Engineer: The target is sporulation protein YabP from Halobacteroidaceae, possibly just one domain of it: MSKHQVRMDNRELLEIEGVIEVINFSDEQISLATELGPLLILGEDLNIQQLNLDNGELIVDGYINGLDYSQDDNGDGILSNLFK

The starting minibinder is: PRIVYFRMTMDALLYARELRRYGLVRGINIVNDPNAYKIVPDPEQRPKYRMTFPPLPGADEREIDYLARKYRGVIEPAN

Computed backbone of the complex, before any changes:
């Protein structure tokens, strides 16, 4: 059963399910493809503790500043047609 | 199962992507293993990511090895 779940402990440990792929990694940013779309993790001293691409589990430690699902490539919003 | 070690996180991630892209493995597990003693004694140069995967039946082992070297992976000998 596919699902995407995020658990955060103490803003220091992040456990994520439904990870398809880690797109990019640095100690301040991790970008992921997930079952529910792209996810950007923002933080400090980020490190991958475990990545299992068979079951889609990712464990990250460090200091978590944010989780951002707003990487929507269409960026347009439906509202763009209100102003001809 | 094959085991390949990486010092840099992005190298491990890129290798994993290539393996899956070319259908060479079913599943990949990457673990931060600060005790990977089989590689290099210098702690500053010691790889800390251990990737474990079973190759798919019929996978070209030479391609798996080539890709590991391309991304600076250290291949654990079978023996």
């Amino acid at each position: 059963m596919s699902k995407h779940q995020v658990r955060m402990d103490n803003r220091e440990l992040l456990e994520i399910e439904g990870v398809i792929e880690v797109i990019n990694f640095s100690d301040e940013q991790i970008s992921l493809a997930t079952e529910l779309g792209p996810l950007l993790i923002l933080g400090e001293d980020l490190n991958i503790q475990q990545l299992n691409l068979d079951n889609g589990e990712l464990i990250v430690d460090g200091y978590i500043n944010g989780l951002d699902y707003s990487q929507d490539d269409n960026g347009d919003g439906i509202l763009s047609n209100l102003f001809k | 199962p094959r085991i390949v070690y990486f010092r840099m996180t992005m190298d491990a991630l890129l290798y994993a992507r290539e393996l899956r892209r070319y259908g060479l493995v079913r599943g990949i597990n990457i673990v931060n293993d600060p005790n990977a003693y089989k590689i290099v004694p210098d702690p500053e140069q010691r790889p800390k990511y251990r990737m474990t995967f079973p190759p798919l039946p019929g996978a070209d082992e030479r391609e798996i090895d080539y890709l590991a070297r391309k991304y600076r992976g250290v291949i654990e000998p079978a023996n």

Analyst: The structures are modeled rather than measured, so every effect on binding is a prediction.

Engineer: Any binding benefit from Asn32Tyr in the binder?

Analyst: None. It's a large predicted liability. The binder's Asn32 rests against the target's Gln49, and their backbones hydrogen-bond. With tyrosine, no reliable complex emerges, leaving the cause unclear.

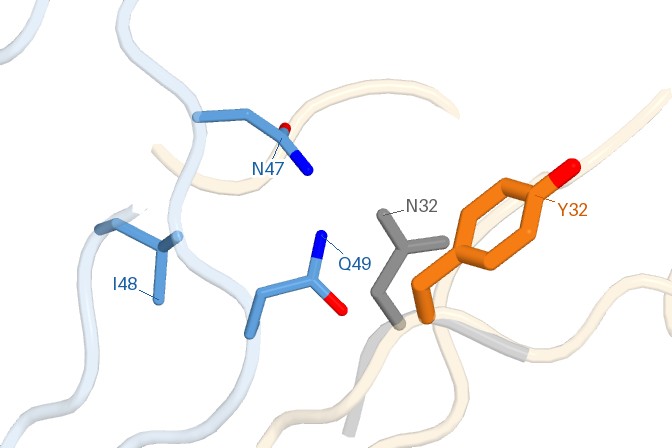
Asn32Tyr is overlaid on the baseline's pose near the target's Asn47, Ile48 and Gln49, with the old side chain gray, the new one orange and target residues blue. The close-ups each come from a single predicted structure, whose polar contacts are dashed; some don't hold up in repeat predictions, and the text doesn't count them.

Engineer: If Ile30Tyr were adopted, would it be worth keeping for binding?

Analyst: No, predicted binding declines sharply. Ile30, on the binder's second strand, meets the target's Leu51 through both backbone hydrogen bonding and nonpolar packing. Tyrosine leaves the binder's placement uncertain, perhaps because its ring is too bulky there.

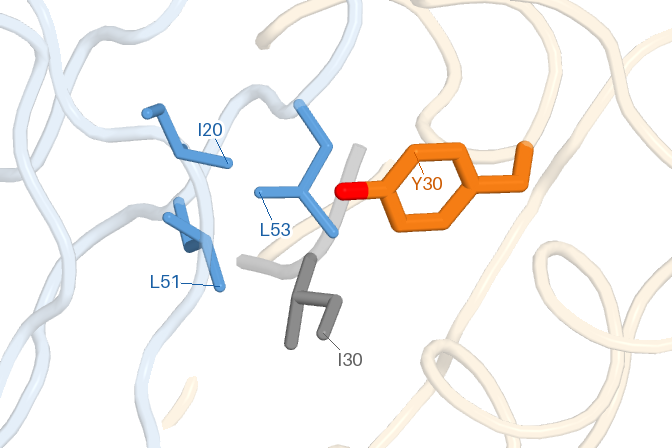
Ile30Tyr is overlaid on the baseline's pose near the target's Ile20, Leu51 and Leu53.

Engineer: Does Ala16Pro favour or disfavour binding?

Analyst: It strongly disfavours predicted binding. Ala16, in the binder's first helix, just grazes the target's Leu53, and the variant has no dependable pose. Proline lacks the backbone NH a helix needs, so it may distort this one.

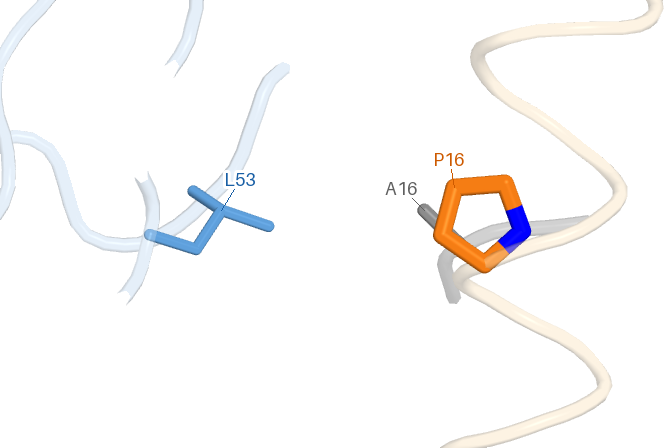
Ala16Pro is shown beside the target's Leu53.

Engineer: Any benefit from Val31Ala?

Analyst: None; the predicted loss is large. The binder's Val31 lies against the target's Gln50, and with alanine the complex becomes uncertain. Alanine offers less packing surface and suits strands less well; either could matter.

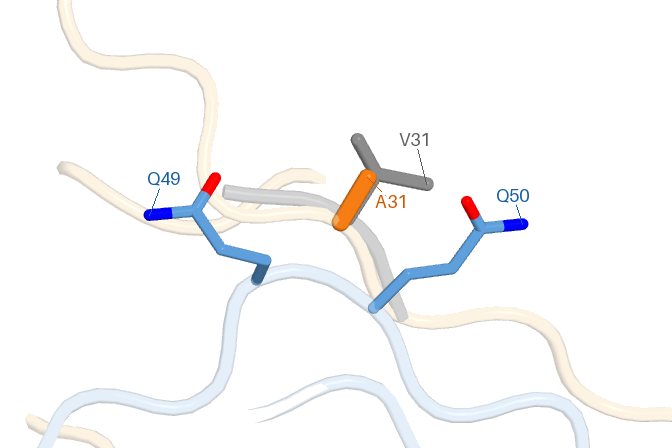
Val31Ala is shown with the target's Gln49 and Gln50.

Engineer: Would Thr9Ile be worth keeping?

Analyst: Yes, predicted binding improves, and this becomes the baseline. Thr9, in the binder's first helix, contacts the target's Phe25. Isoleucine keeps that contact and also reaches the target's Ile48. Trading a hydroxyl for more hydrocarbon probably suits these two nonpolar neighbours.

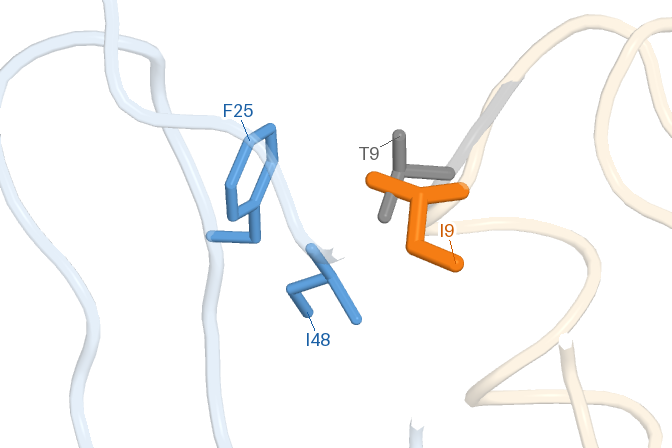
Thr9Ile is shown with the target's Phe25 and Ile48.

Engineer: Comment on Asn32Tyr together with Gln45Gly.

Analyst: The pair heavily disfavours predicted binding. The binder's Gln45 sits in a loop without lasting target contact, while Asn32 pairs with the target's Gln49. No trustworthy pose remains, and this variant alone can't apportion the blame.

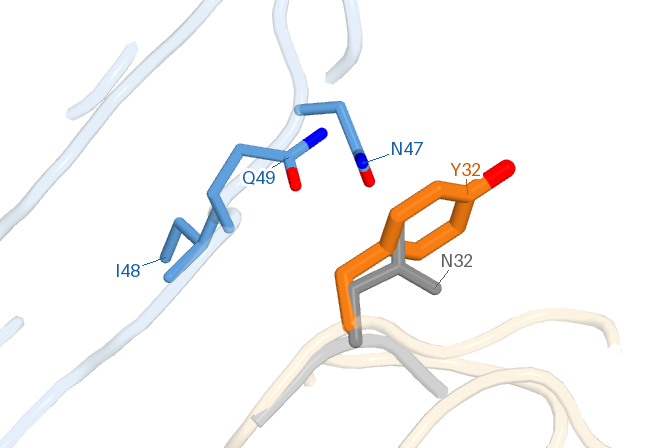
Asn32Tyr is shown near the target's Asn47, Ile48 and Gln49.

Engineer: Any benefit from Asn32Tyr alone on this baseline?

Analyst: None. It's a predicted liability, though milder than before. Tyrosine retains asparagine's packing and backbone bond with the target's Gln49 and adds contact with the target's Asn47. Those contacts don't explain the decline.

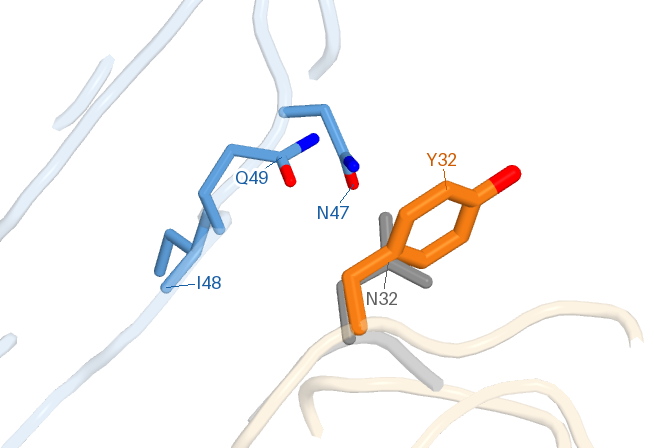
Asn32Tyr is shown alongside the target's Asn47, Ile48 and Gln49.

Engineer: If Ile30Asp were adopted, would it be worth keeping?

Analyst: No, predicted binding falls steeply, with no convincing pose. Aspartate puts a charge where isoleucine covers the target's nonpolar Leu51, and it is a poor strand former, so both packing and backbone pairing may suffer.

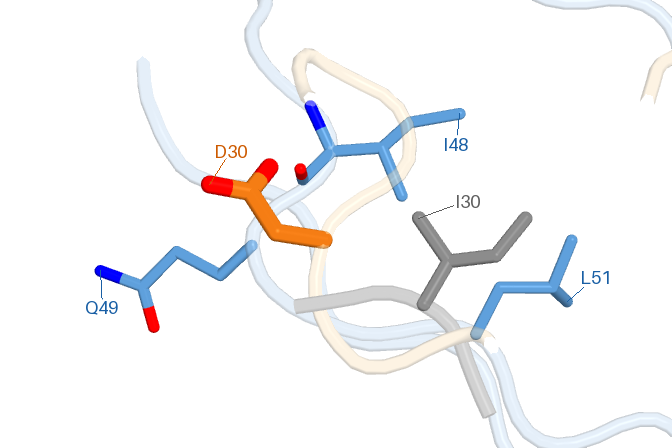
Ile30Asp is shown with the target's Ile48, Gln49 and Leu51.

Engineer: Do Pro54Thr and Arg72Lys together favour or disfavour binding?

Analyst: They favour it in the prediction, and both join Thr9Ile in the baseline. These binder loop positions have no persistent target contact before or after, so the interface offers no explanation, and neither change can be credited individually.

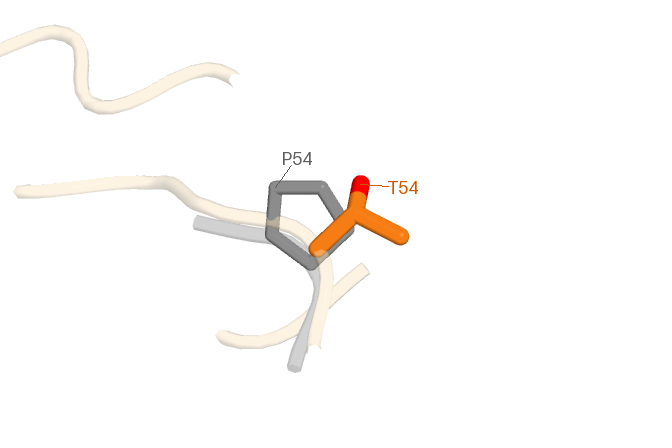
Pro54Thr is shown with no target residue close enough to draw.

Engineer: Any benefit from Ile9Glu with Leu13Ile?

Analyst: None. Together they're a major predicted liability. Glu9 still touches the target's Phe25 but loses Ile48. Along the same binder helix, Ile13 keeps leucine's contact with the target's Val22 and adds Phe25 and Ile48. The binder's Arg17 also gains a hydrogen bond to Val22's backbone. A charge against the nonpolar patch may outweigh those additions, though neither change is isolated.

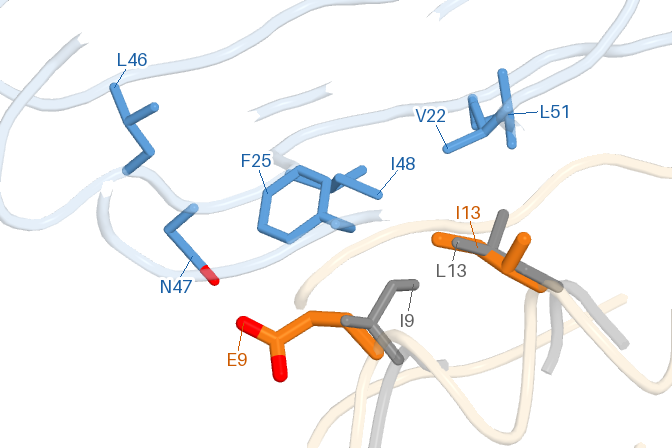
Ile9Glu and Leu13Ile are shown with target residues including Val22, Phe25 and Ile48.

Engineer: Would Arg17Gln plus Ile30Glu be worth adopting?

Analyst: No, expected binding drops greatly, and the pose becomes unreliable. Glutamine lacks the charge for Arg17's salt bridge with the target's Glu21, while glutamate replaces the hydrocarbon against the target's Leu51. Either could be responsible.

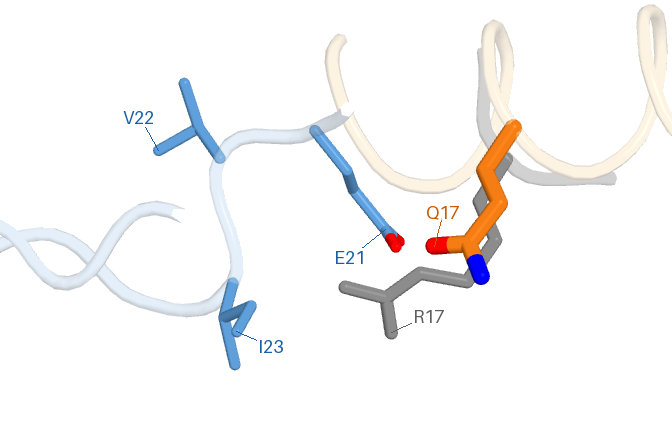
Arg17Gln is overlaid on the baseline's pose near the target's Glu21, Val22 and Ile23.

Engineer: Comment on Arg20Ile combined with Val31Leu.

Analyst: The combination disfavours predicted binding. The binder's helical Arg20 hydrogen-bonds to the backbone of the target's Ile20 and lies against its Leu53. Isoleucine loses the bond and only brushes Leu53. Leu31 preserves valine's contact with the target's Gln50, so losing arginine is the likelier cause, though unproven.

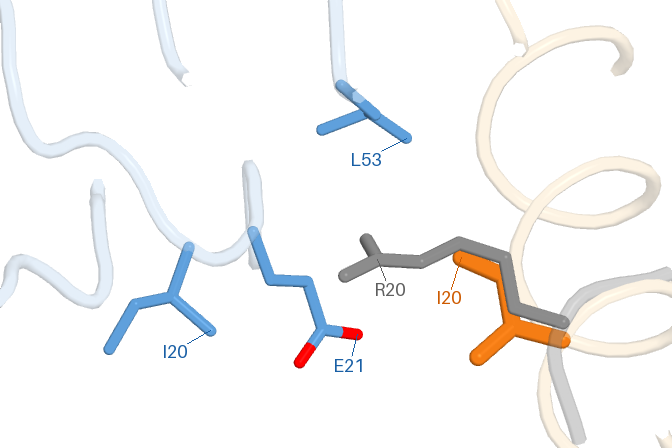
Arg20Ile is shown with the target's Ile20, Glu21 and Leu53.

Engineer: Any benefit from Ile9Leu with Ile28Glu?

Analyst: None; the predicted penalty is severe, with no credible complex. Ile9 covers the target's Phe25 and Ile48, while Ile28, in a binder loop, packs against the target's Leu53 and shares a backbone bond with it. Charge beside Leu53 seems more disruptive than leucine's altered shape, but the effects can't be separated.

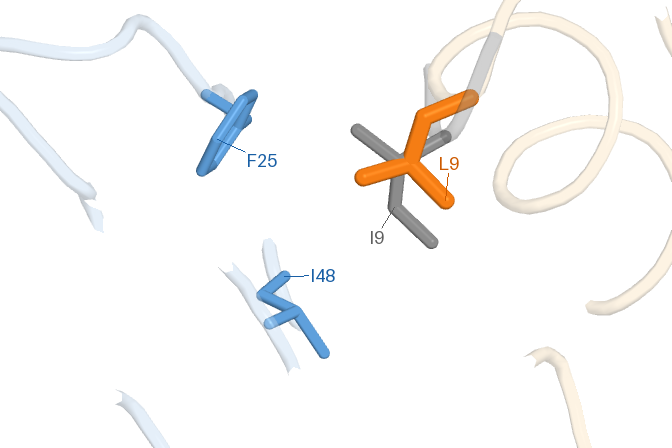
Ile9Leu is overlaid on the baseline's pose near the target's Phe25 and Ile48.

Engineer: Would Gly27Lys be worth keeping?

Analyst: Not especially; predicted binding barely changes, so the baseline stands. At this binder loop position, glycine and lysine both only skim the target's Asp54. Despite the opposite charges, no salt bridge appears.

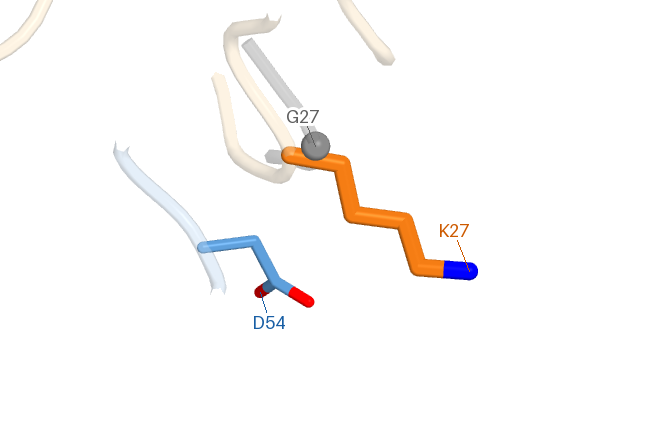
Gly27Lys is shown beside the target's Asp54.

Engineer: Do Ala16Lys and Ile30Leu together favour or disfavour binding?

Analyst: They strongly disfavour predicted binding, leaving the pose unresolved. Lysine brings length and charge where alanine just reaches the target's Leu53, and leucine reshapes the side chain facing the target's Leu51. The pairing leaves open whether leucine alone is tolerated.

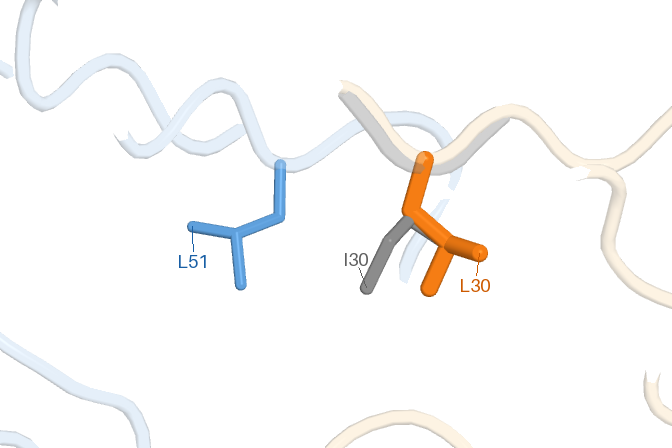
Ile30Leu is overlaid on the baseline's pose beside the target's Leu51.

Engineer: Any benefit from Ala16Leu?

Analyst: None. It's a large predicted liability. Leucine makes fuller contact with the target's Leu53 than alanine does, but the binder's Ile28 loses its own packing there. The bigger side chain seems to crowd out a useful neighbour.

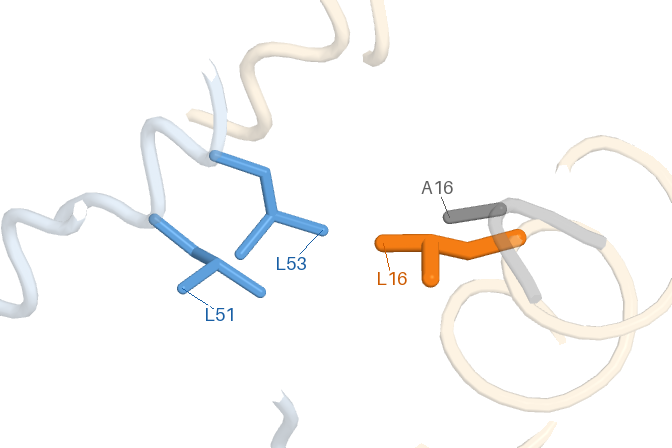
Ala16Leu is shown with the target's Leu51 and Leu53.

Engineer: If Asn32Tyr were adopted on the present baseline, would it be worth keeping?

Analyst: Yes, predicted binding improves, and it is carried forward. Tyrosine keeps asparagine's packing and backbone bond with the target's Gln49 and adds packing against its Asn47. Yet the same contacts accompany a decline before Pro54Thr and Arg72Lys are present. The benefit may depend on that background or reflect variability in the prediction.

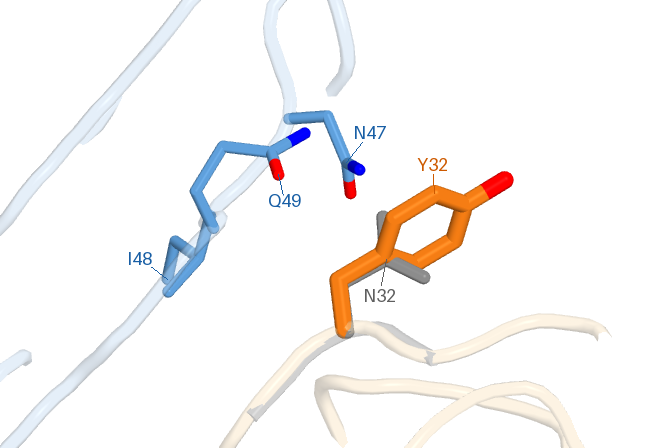
Asn32Tyr is shown with the target's Asn47, Ile48 and Gln49.

Engineer: Which design is best overall?

Analyst: The one carrying Thr9Ile, Asn32Tyr, Pro54Thr and Arg72Lys. It has a confidently modeled interface and is predicted to bind far better than the start.

Its sequence is: PRIVYFRMIMDALLYARELRRYGLVRGINIVYDPNAYKIVPDPEQRPKYRMTFTPLPGADEREIDYLARKYKGVIEPAN

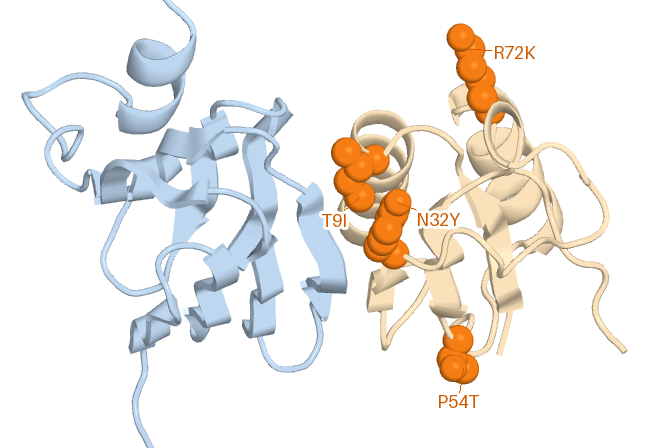
The whole final complex shows the target in pale blue, the binder in pale orange and side chains differing from the start as orange spheres.

Engineer: What does this target want from a binder?

Analyst: The predictions favour backbone pairing of binder positions 28, 30 and 32 with the target's Leu53, Leu51 and Gln49. Isoleucines at 28 and 30 cover the two leucines, and Val31 packs against the target's Gln50. Tyrosine at 32 helps only in the final background.

On the binder's helix, they favour nonpolar Ile9 against the target's Phe25 and Ile48, with Met10 and Leu13 meeting its Asn24 and Val22. Position 16 appears to need something small, like alanine. The binder's Arg17 and Arg20 supply polar links to the target's Glu21 and Ile20 backbone, although neither is changed alone.

The predictions argue against proline or bulk at binder position 16, tyrosine or aspartate at 30, and alanine at 31. Acidic side chains at 9 and 28 also look risky, on evidence from paired changes only.